# Fitting a helical minibinder to a lipoyl-binding domain

A binder that settles on a small protein domain must displace water and repay the cost. Nonpolar groups repay it by fitting closely, while buried polar groups need new hydrogen-bond partners. The target here, a lipoyl-binding domain-containing protein from an Actinomycetes bacterium, mixes hydrophobic and charged residues, so the problem is to place each kind of chemistry opposite a suitable partner.

Target sequence: MASLIEHGEDLLVPERMIVAPGVGVFRTIGLNENSKLEAGQTVGMLDGPGTSVPIVSPFSGNLTSIIVEDGERLREGQPVAWLRVN

Starting binder, 94 residues: SRREKIREIFERQFERLEKKLEIAEKYEGEIDDEEFERLLKKLKNLIKIIYKYIDEFEYDGAAMIDELNQSAFELVRKLAEIVKKYEEEEEEEQ

The predicted pose of the binder on its target:
């Protein structure tokens, strides 16, 4: 019996990555480990010159960690958080 | 470092993917199914691409690795369905 077919439901990647949509300074909104998120929910803010852009989760799930620190300058595509989906 | 910690998470996911490929490859040549062969070839190619992104890991590659992993595991799921049908047919013939 091949484990390939035994783990059909287990084949989903259990953690998905939320990345910064652009350059800016990360500002926490007080979410912590194991916060439950809905798809489209804001996980933090990205502050730039004259702008403040929400970093949103495209997935529903539980936040396993926020990788970046409040006040840290982020690059576009930089990993911000891990989320355990559904 | 933070970058290395993220890389290690992707490496662990990649190791799971390699194990699934190894299992699927055992059926290569036994399953006479064009879709199986096509999907397995796609998976092999995708794994090479994922490896390269992980090996040369930069932050701006993280979103790509994440998306490629999702695609690769979906290929594994489809391959698993074909293997399941093959094994059921072999049991019925016995």
């Amino acid at each position: 019996m091949a484990s390939l077919i035994e783990h059909g439901e287990d084949l989903l990647v259990p953690e998905r990555m939320i990345v910064a949509p652009g350059v800016g300074v990360f500002r926490t909104i007080g979410l912590n480990e194991n916060s439950k998120l809905e798809a489209g929910q804001t996980v933090g803010m990205l502050d730039g010159p004259g702008t403040s852009v929400p970093i949103v989760s495209p997935f529903s799930g539980n936040l396993t960690s926020i990788i970046v620190e409040d006040g840290e300058r982020l690059r576009e595509g930089q990993p911000v958080a891990w989320l355990r989906v559904n | 470092s933070r970058r290395e910690k993220i890389r290690e998470i992707f490496e662990r996911q990649f190791e799971r993917l390699e194990k699934k490929l190894e299992i699927a490859e055992k059926y290569e040549g036994e399953i006479d199914d064009e879709e199986f062969e096509r999907l397995l070839k796609k998976l092999k190619n995708l794994i090479k691409i994922i490896y390269k992104y992980i090996d040369e890991f930069e932050y701006d590659g993280a979103a790509m690795i994440d998306e490629l992993n999702q695609s690769a595991f979906e290929l594994v799921r489809k391959l698993a369905e074909i293997v399941k049908k093959y094994e059921e047919e072999e049991e019925e013939e016995q």

All structures and binding effects here are model predictions, and experiments could show something different. Each design is built on the current lead, the best so far, and compared with it. Target residues are labelled as such, and all others belong to the binder.

## The binder's first helix and its neighbours

The first design makes the replacements K20Y and I23L in helix 1. The starting binder has no reliable placement on the target, so the old residues have no assignable partners. The pair is predicted to be tolerated, without gain. The binding mode stays undefined, and the starting sequence remains the current lead.

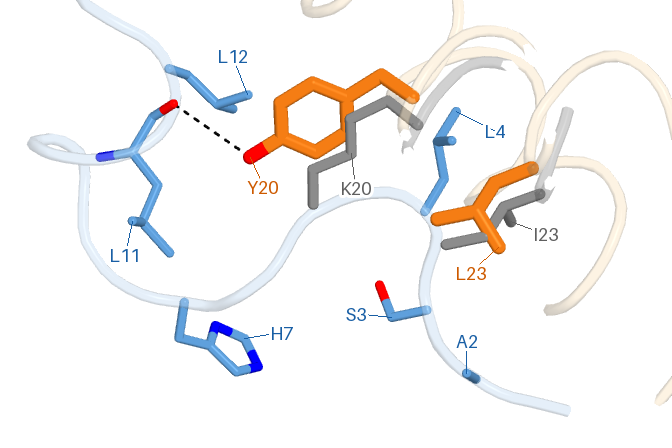
K20Y and I23L near target L4, H7 and L11, with old side chains gray, new ones orange and target residues blue. Dashes in these pictures mark polar contacts in a single prediction; the description keeps to bonds found in a majority of the models.

Next, F10M and I23E in helix 1 accompany A63S in helix 3, again with no known contacts to lose. This design ranks lower. It too lacks a dependable pose, so contacts cannot explain the result.

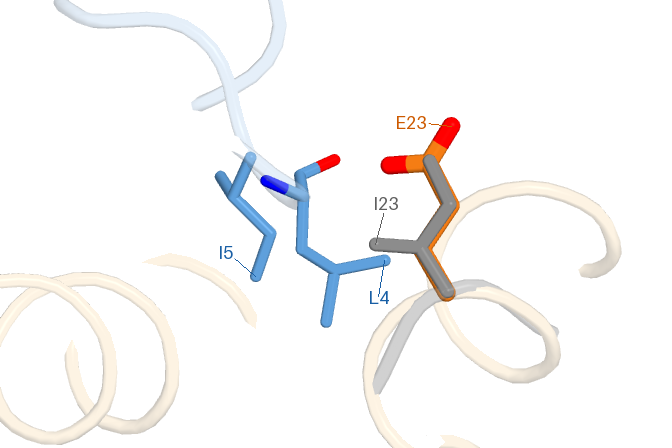
I23E near target L4 and I5, with the old binder laid onto the new pose.

I9P and I23Y in helix 1 are combined with F73Y in helix 3, all at positions whose partners are still unknown. Predicted affinity is higher, and this becomes the current lead. A defined complex now appears: P9 lies against target W82, Y23 against target S3 and L4, and Y73 along target L11, L12 and V13. Proline usually strains a helix, but its ring can stack on tryptophan, which may compensate. The three contributions cannot be separated.

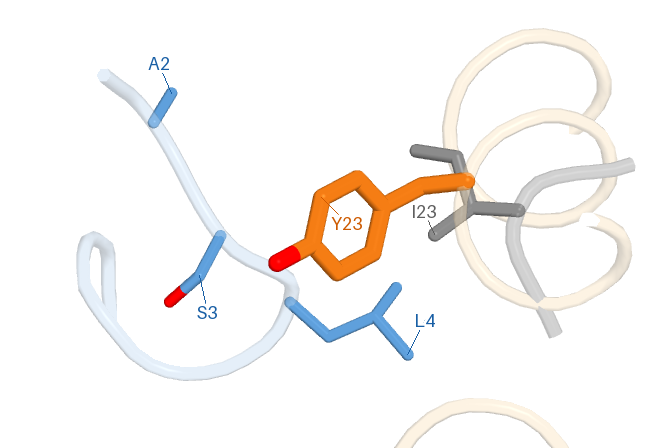
I23Y beside target A2, S3 and L4.

The replacements R2N, D60E and A80D follow. R2, in helix 1, forms a salt bridge with target E72 and both packs against target I67 and hydrogen-bonds to its backbone. In helix 3, D60 pairs with target R75, and A80 touches target L4 and I5. The combination is predicted to be severely damaging, and the complex is no longer placed reliably. Losing arginine's reach and charge, or putting a carboxylate against nonpolar residues, could each contribute.

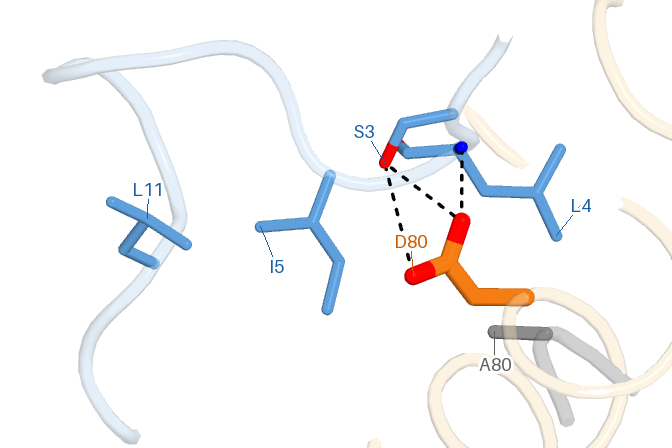
A80D near target L4, I5 and L11.

K5R and K20H alter two helix 1 lysines. K5 makes a backbone hydrogen bond with target W82, and K20 rests on target L4. The design ranks higher and takes over as the current lead. R5 keeps the W82 bond and also reaches the backbone of target I66. H20 retains L4, packs on target D10 and bonds to its backbone, while R77 gains contact with target L12. Both new side chains plausibly help by satisfying main-chain polar groups.

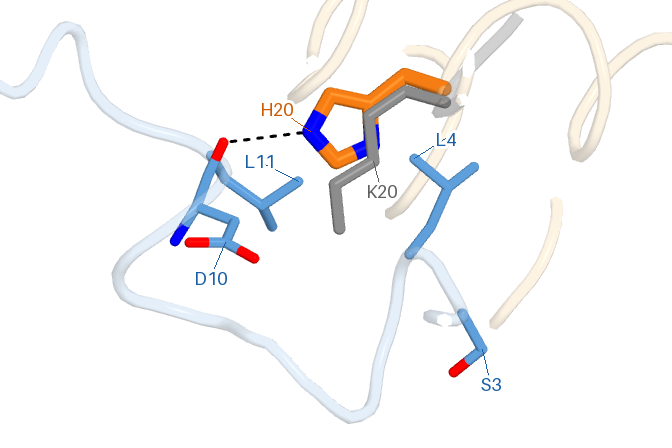
K20H beside target L4, D10 and L11.

R16F replaces a helix 1 arginine lying against target D10 and P14, and E87N changes a helix 3 residue with no lasting contact. Predicted affinity is lower. Neither new residue engages the target, H20 loses its hold on target D10, and Y73 leaves target L11. The phenyl ring apparently finds nothing to cover, and the neighbouring contacts may suffer as a result.

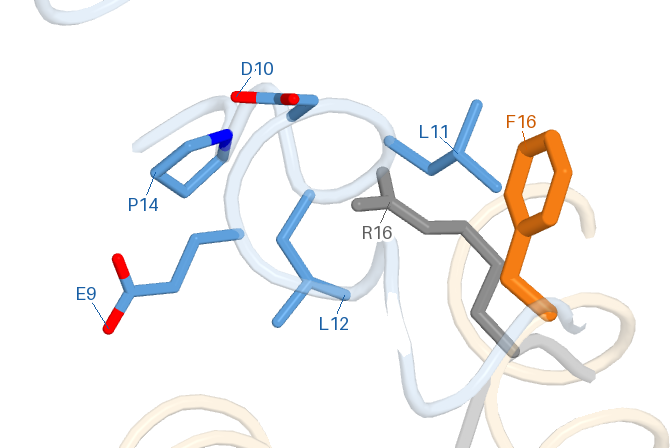
R16F near target D10, L11 and P14.

## Around target W82 and the E15–M17 strand

One design combines F10D, Q13K, Y59I and E87W. In helix 1, F10 packs on target W82, while Q13 touches target V13 and P14 and bonds to the backbone of target E15. In helix 3, Y59 covers target P79 and E87 has no steady partner. It ranks far lower, with no trustworthy pose. Exchanging an aromatic ring for a charge beside tryptophan is a likely cost, though several contacts are disturbed at once.

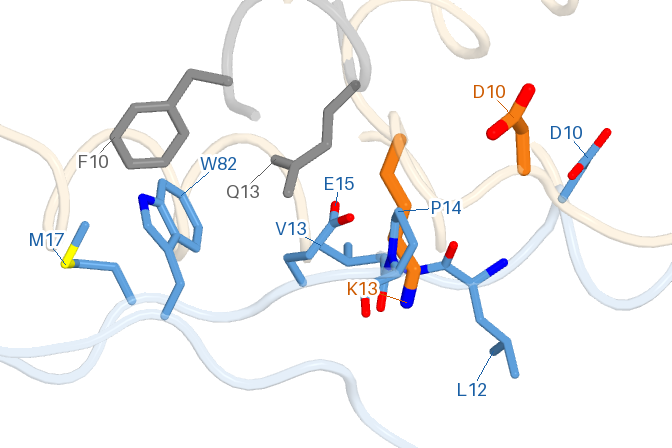
Q13K and F10D near target P14, E15, M17 and W82, with the variant laid onto the earlier design's pose.

P9L and Q70R replace the proline on target W82 and a helix 3 glutamine that leans on target R16. Predicted affinity is much lower, and the binding mode becomes uncertain. Leucine may fit the indole less well than proline does, and the new arginine would face a like charge. Either could be responsible.

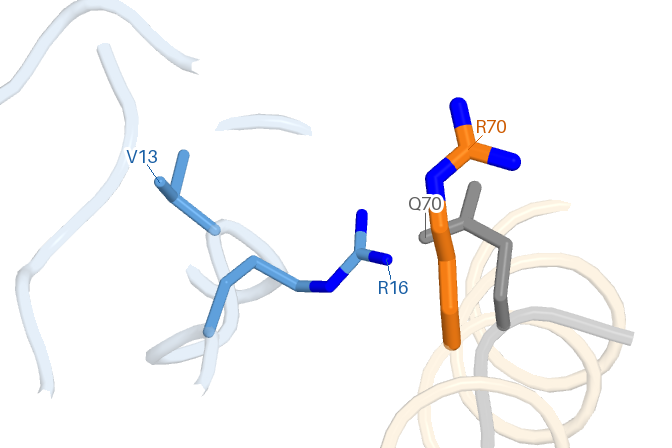
Q70R near target V13 and R16.

The next replacements are I6V, Y23F and A24I in helix 1, with Q70F. I6 packs on target I67 and P79, Y23 grazes target A2, A24 has no regular partner, and Q70 meets target R16. The set is predicted to be tolerated, and the current lead stands. V6 keeps its partners and adds target M17, F23 meets target L4, and I24 brushes it. F70 spans target V13 and R16, and A62 also reaches M17. However, R77 lets go of target L11 and L12, which may offset these gains.

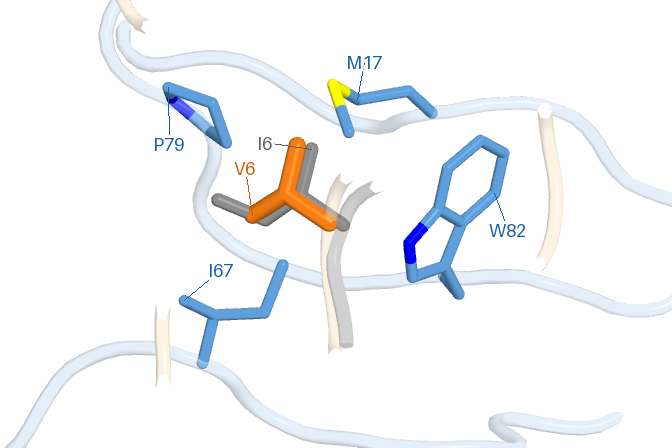
I6V among target M17, I67, P79 and W82.

R16E and R38E reverse two charges, the first against target D10 and P14, the second in helix 2 without a target partner. The design ranks lower. Neither glutamate makes a stable contact. H20 trades target D10 for L11, and Y73 trades target V13 for P14. Repulsion between E16 and the acidic target D10 is a reasonable explanation.

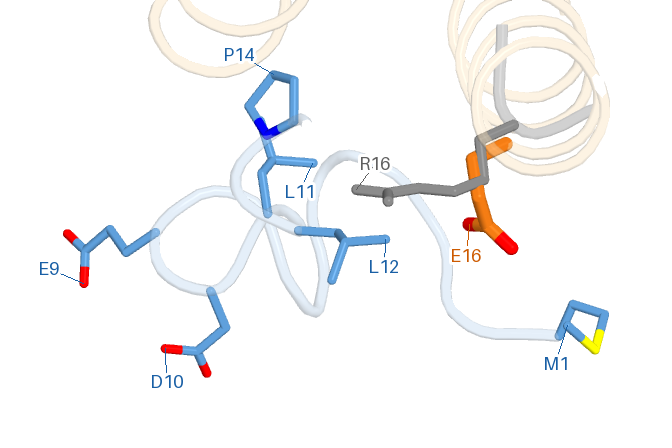
R16E near target E9, D10 and P14.

Q13N alone shortens the amide side chain that touches target V13 and P14 and bonds to the backbone of target E15. It is predicted to be advantageous and gives a new current lead. N13 keeps the hydrogen bond and now packs on E15. P9 also reaches target E15, A62 meets target M17 and N69 meets target V13, although H20 packing on target D10 and R77 packing on target L12 are lost. The gain belongs to this one replacement, probably because the shorter amide lets the binder sit closer to the strand.

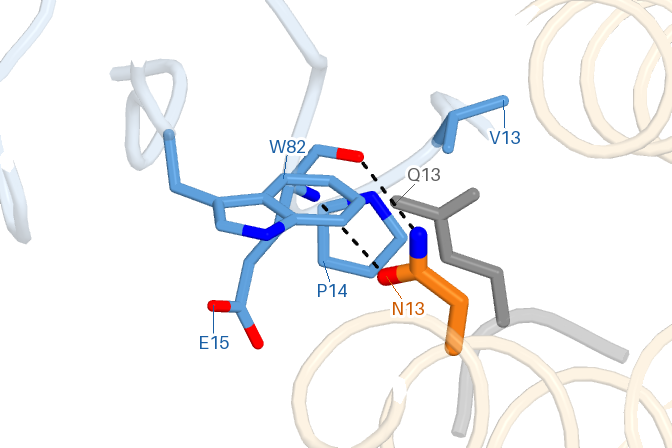
Q13N beside target V13, P14, E15 and W82.

D66Q and Q70F are paired in helix 3. D66 packs on target R16 and M17, with a salt bridge to the former and a hydrogen bond to the latter's backbone, and Q70 hydrogen-bonds to R16. Predicted affinity is higher, and both are carried into the current lead. Q66 gives up the salt bridge but keeps the M17 contacts, while F70 packs among target V13, R16 and F59. Covering this patch may be worth more than exposed polar pairing. Q70F brought no net gain in its earlier combination, so its value may depend on its neighbours.

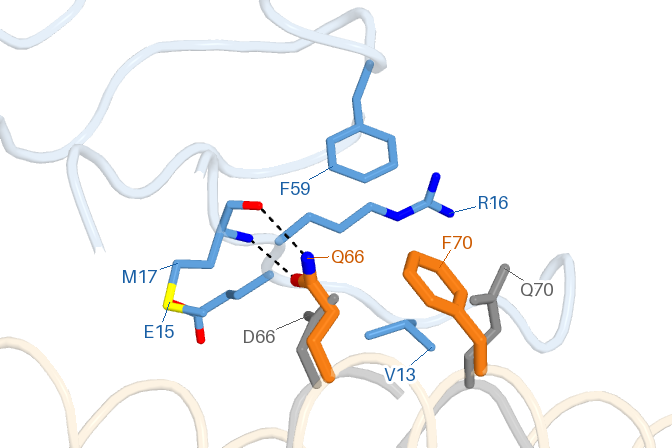
D66Q and Q70F facing target V13, R16, M17 and F59.

P9E and P9's neighbouring replacement, F10K, place charges where proline contacts target E15 and W82 and phenylalanine contacts target M17 and W82. The pair is predicted to be highly damaging, and no convincing pose survives. Both rings over W82 are gone, and charged groups would be costly to strip of water there.

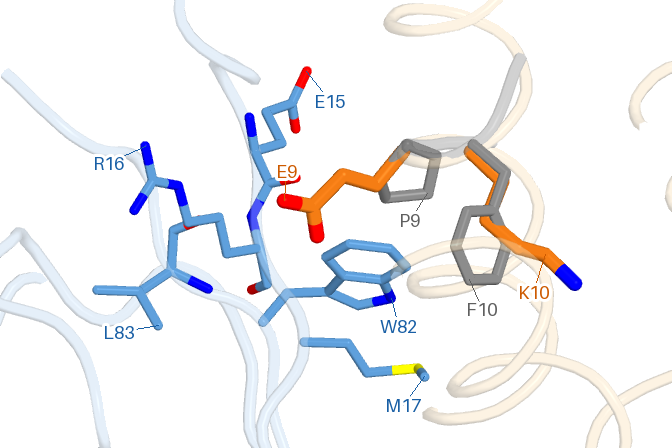
P9E and F10K near target E15, M17 and W82, with the variant laid onto the earlier design's pose.

## Along both contact helices

R5F, K19F, Y59F and V76T are spread over helices 1 and 3. R5 makes backbone hydrogen bonds with target I66 and W82, K19 packs on target L4, Y59 skims target P79, and V76 packs on target L11. The design ranks far lower. F5 lies on target S65 and I67 without either hydrogen bond, F19 and T76 only brush target M1 and L11 respectively, and F59 loses contact. H20 regains target D10, but Y73 leaves target P14. A phenyl ring cannot donate hydrogen bonds as arginine does, which may account for part of the drop.

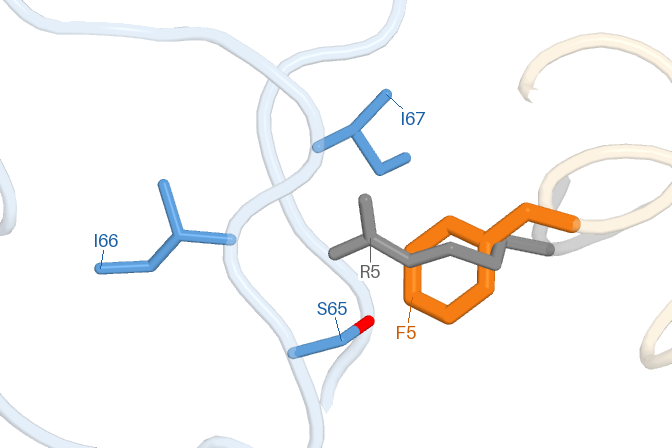
R5F beside target S65, I66 and I67.

Y23N and Q66P come next. Y23 now packs on target S3 and I5 and hydrogen-bonds to target E6, while Q66 holds target M17. Predicted affinity is far lower, and the placement is unreliable. Asparagine lacks tyrosine's broad face, and proline both removes the amide and may distort helix 3.

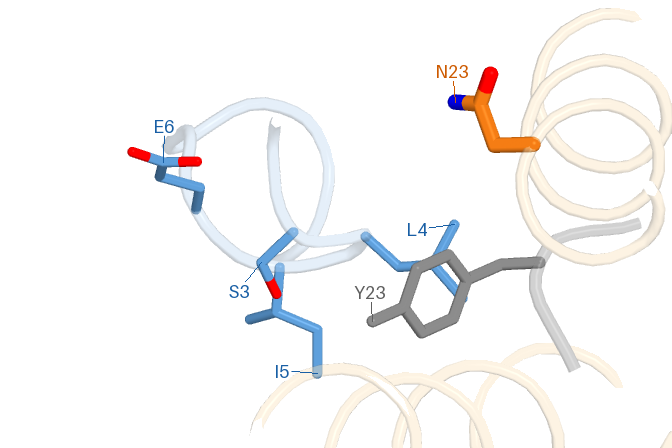
Y23N near target S3, L4, I5 and E6.

Another design joins F10W, K19H, Q66E and A80D. F10 sits on target M17 and W82, K19 on target L4 and Q66 on target M17, while A80 lightly touches target I5 and L11. The set is predicted to be damaging. W10 keeps both partners, E66 adds a salt bridge with target R16, and D80 lies on L11, but H19 disengages. F70 loses target V13 and R16, and A62 loses M17. The ion pair seems not to repay the lost packing, and aspartate beside leucine may add to the cost.

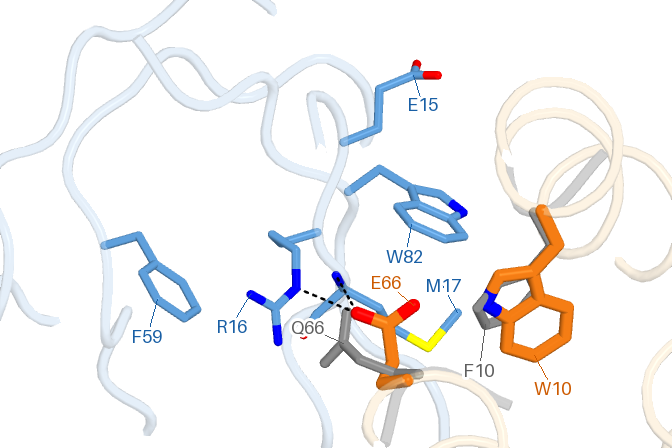
Q66E and F10W near target R16, M17, F59 and W82.

I6V returns alongside R16Q, N45E and V76A. I6 packs on target I67 and P79, R16 now pairs with target E9, N45 in helix 2 has no partner, and V76 packs on target L11. This design ranks higher and becomes the current lead. V6 keeps both contacts, A76 just reaches L11, and Q16 and E45 have no stable partners. R77 loses a bond to the backbone of target L11, while an unfavorable approach of E87 to target E6 disappears. That relief may help, but the contacts do not clearly explain the gain. Position 16 evidently need not be positive.

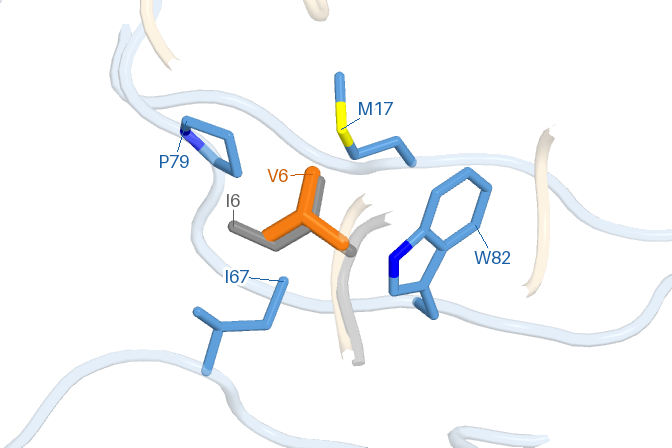
I6V among target M17, I67, P79 and W82.

## Helix 3 and the target's N-terminal segment

I31V in a loop and R38E in helix 2 change residues without steady contacts, while K84D replaces a helix 3 lysine lying on target L4. Predicted affinity is about the same, so the current lead is kept. None of the new residues holds the target, suggesting that the L4 contact is dispensable. The tolerance of R38E also points to R16E as the likelier cause of their earlier joint loss.

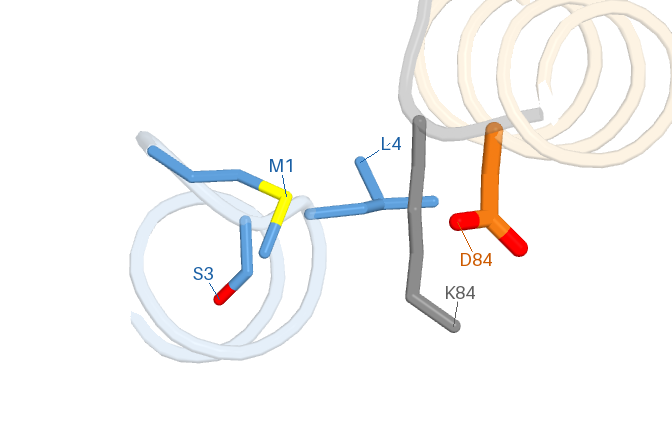
K84D near target M1, S3 and L4.

K84D is also combined with E81I and E88A in helix 3, where only K84 has a regular partner, target L4. These replacements are predicted to be tolerated, and the current lead is unchanged. D84 grazes target E6 and H7, while I81 and A88 stay unengaged. This end of the helix appears to contribute little.

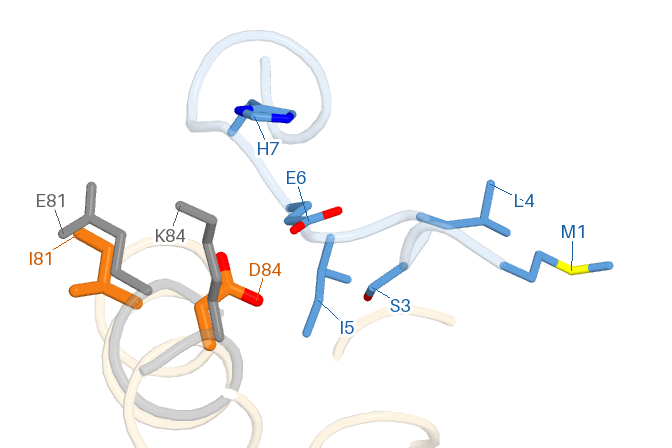
K84D and E81I near target L4, I5, E6 and H7.

## What the target asks of a binder

The best design overall carries K5R, I6V, I9P, Q13N, R16Q, K20H, I23Y, N45E, D66Q, Q70F, F73Y and V76A. It ranks far higher than the start and has a confidently predicted interface.

Final binder: SRRERVREPFERNFEQLEKHLEYAEKYEGEIDDEEFERLLKKLKELIKIIYKYIDEFEYDGAAMIQELNFSAYELARKLAEIVKKYEEEEEEEQ

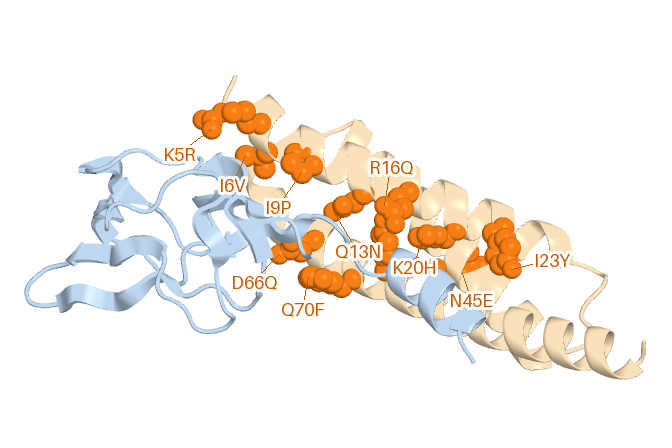
The whole final complex, with the target pale blue, the binder pale orange and side chains that differ from the start as orange spheres.

The predictions favor helices 1 and 3 presenting rings to the target's nonpolar patches. P9 and F10 cover target W82, with F10 and the small A62 also against target M17. F70 covers target V13, R16 and F59, and Y73 lies along target L11 to P14. V6 and Y59 meet target P79, while H20 and Y23 rest on target L11 and H7 respectively.

They also favor side chains that hydrogen-bond to the target's backbone: arginines at positions 2 and 5 for target I66 and I67, a short amide at 13 for target E15, and a neutral amide at 66 for target M17. Salt bridges from R2, R12 and D60 to target E72, E15 and R75 complete the modelled interface, although those at positions 16 and 66 appear expendable.

The predictions disfavor designs with charges at 9 or 10, phenylalanine at 5, phenylalanine or glutamate at 16, proline at 66, arginine at 70 or aspartate at 80. Each was tried only alongside other replacements, so these are cautions rather than isolated effects. Positions 31, 38, 81, 84 and 88 accept the changes tried with little effect on predicted affinity.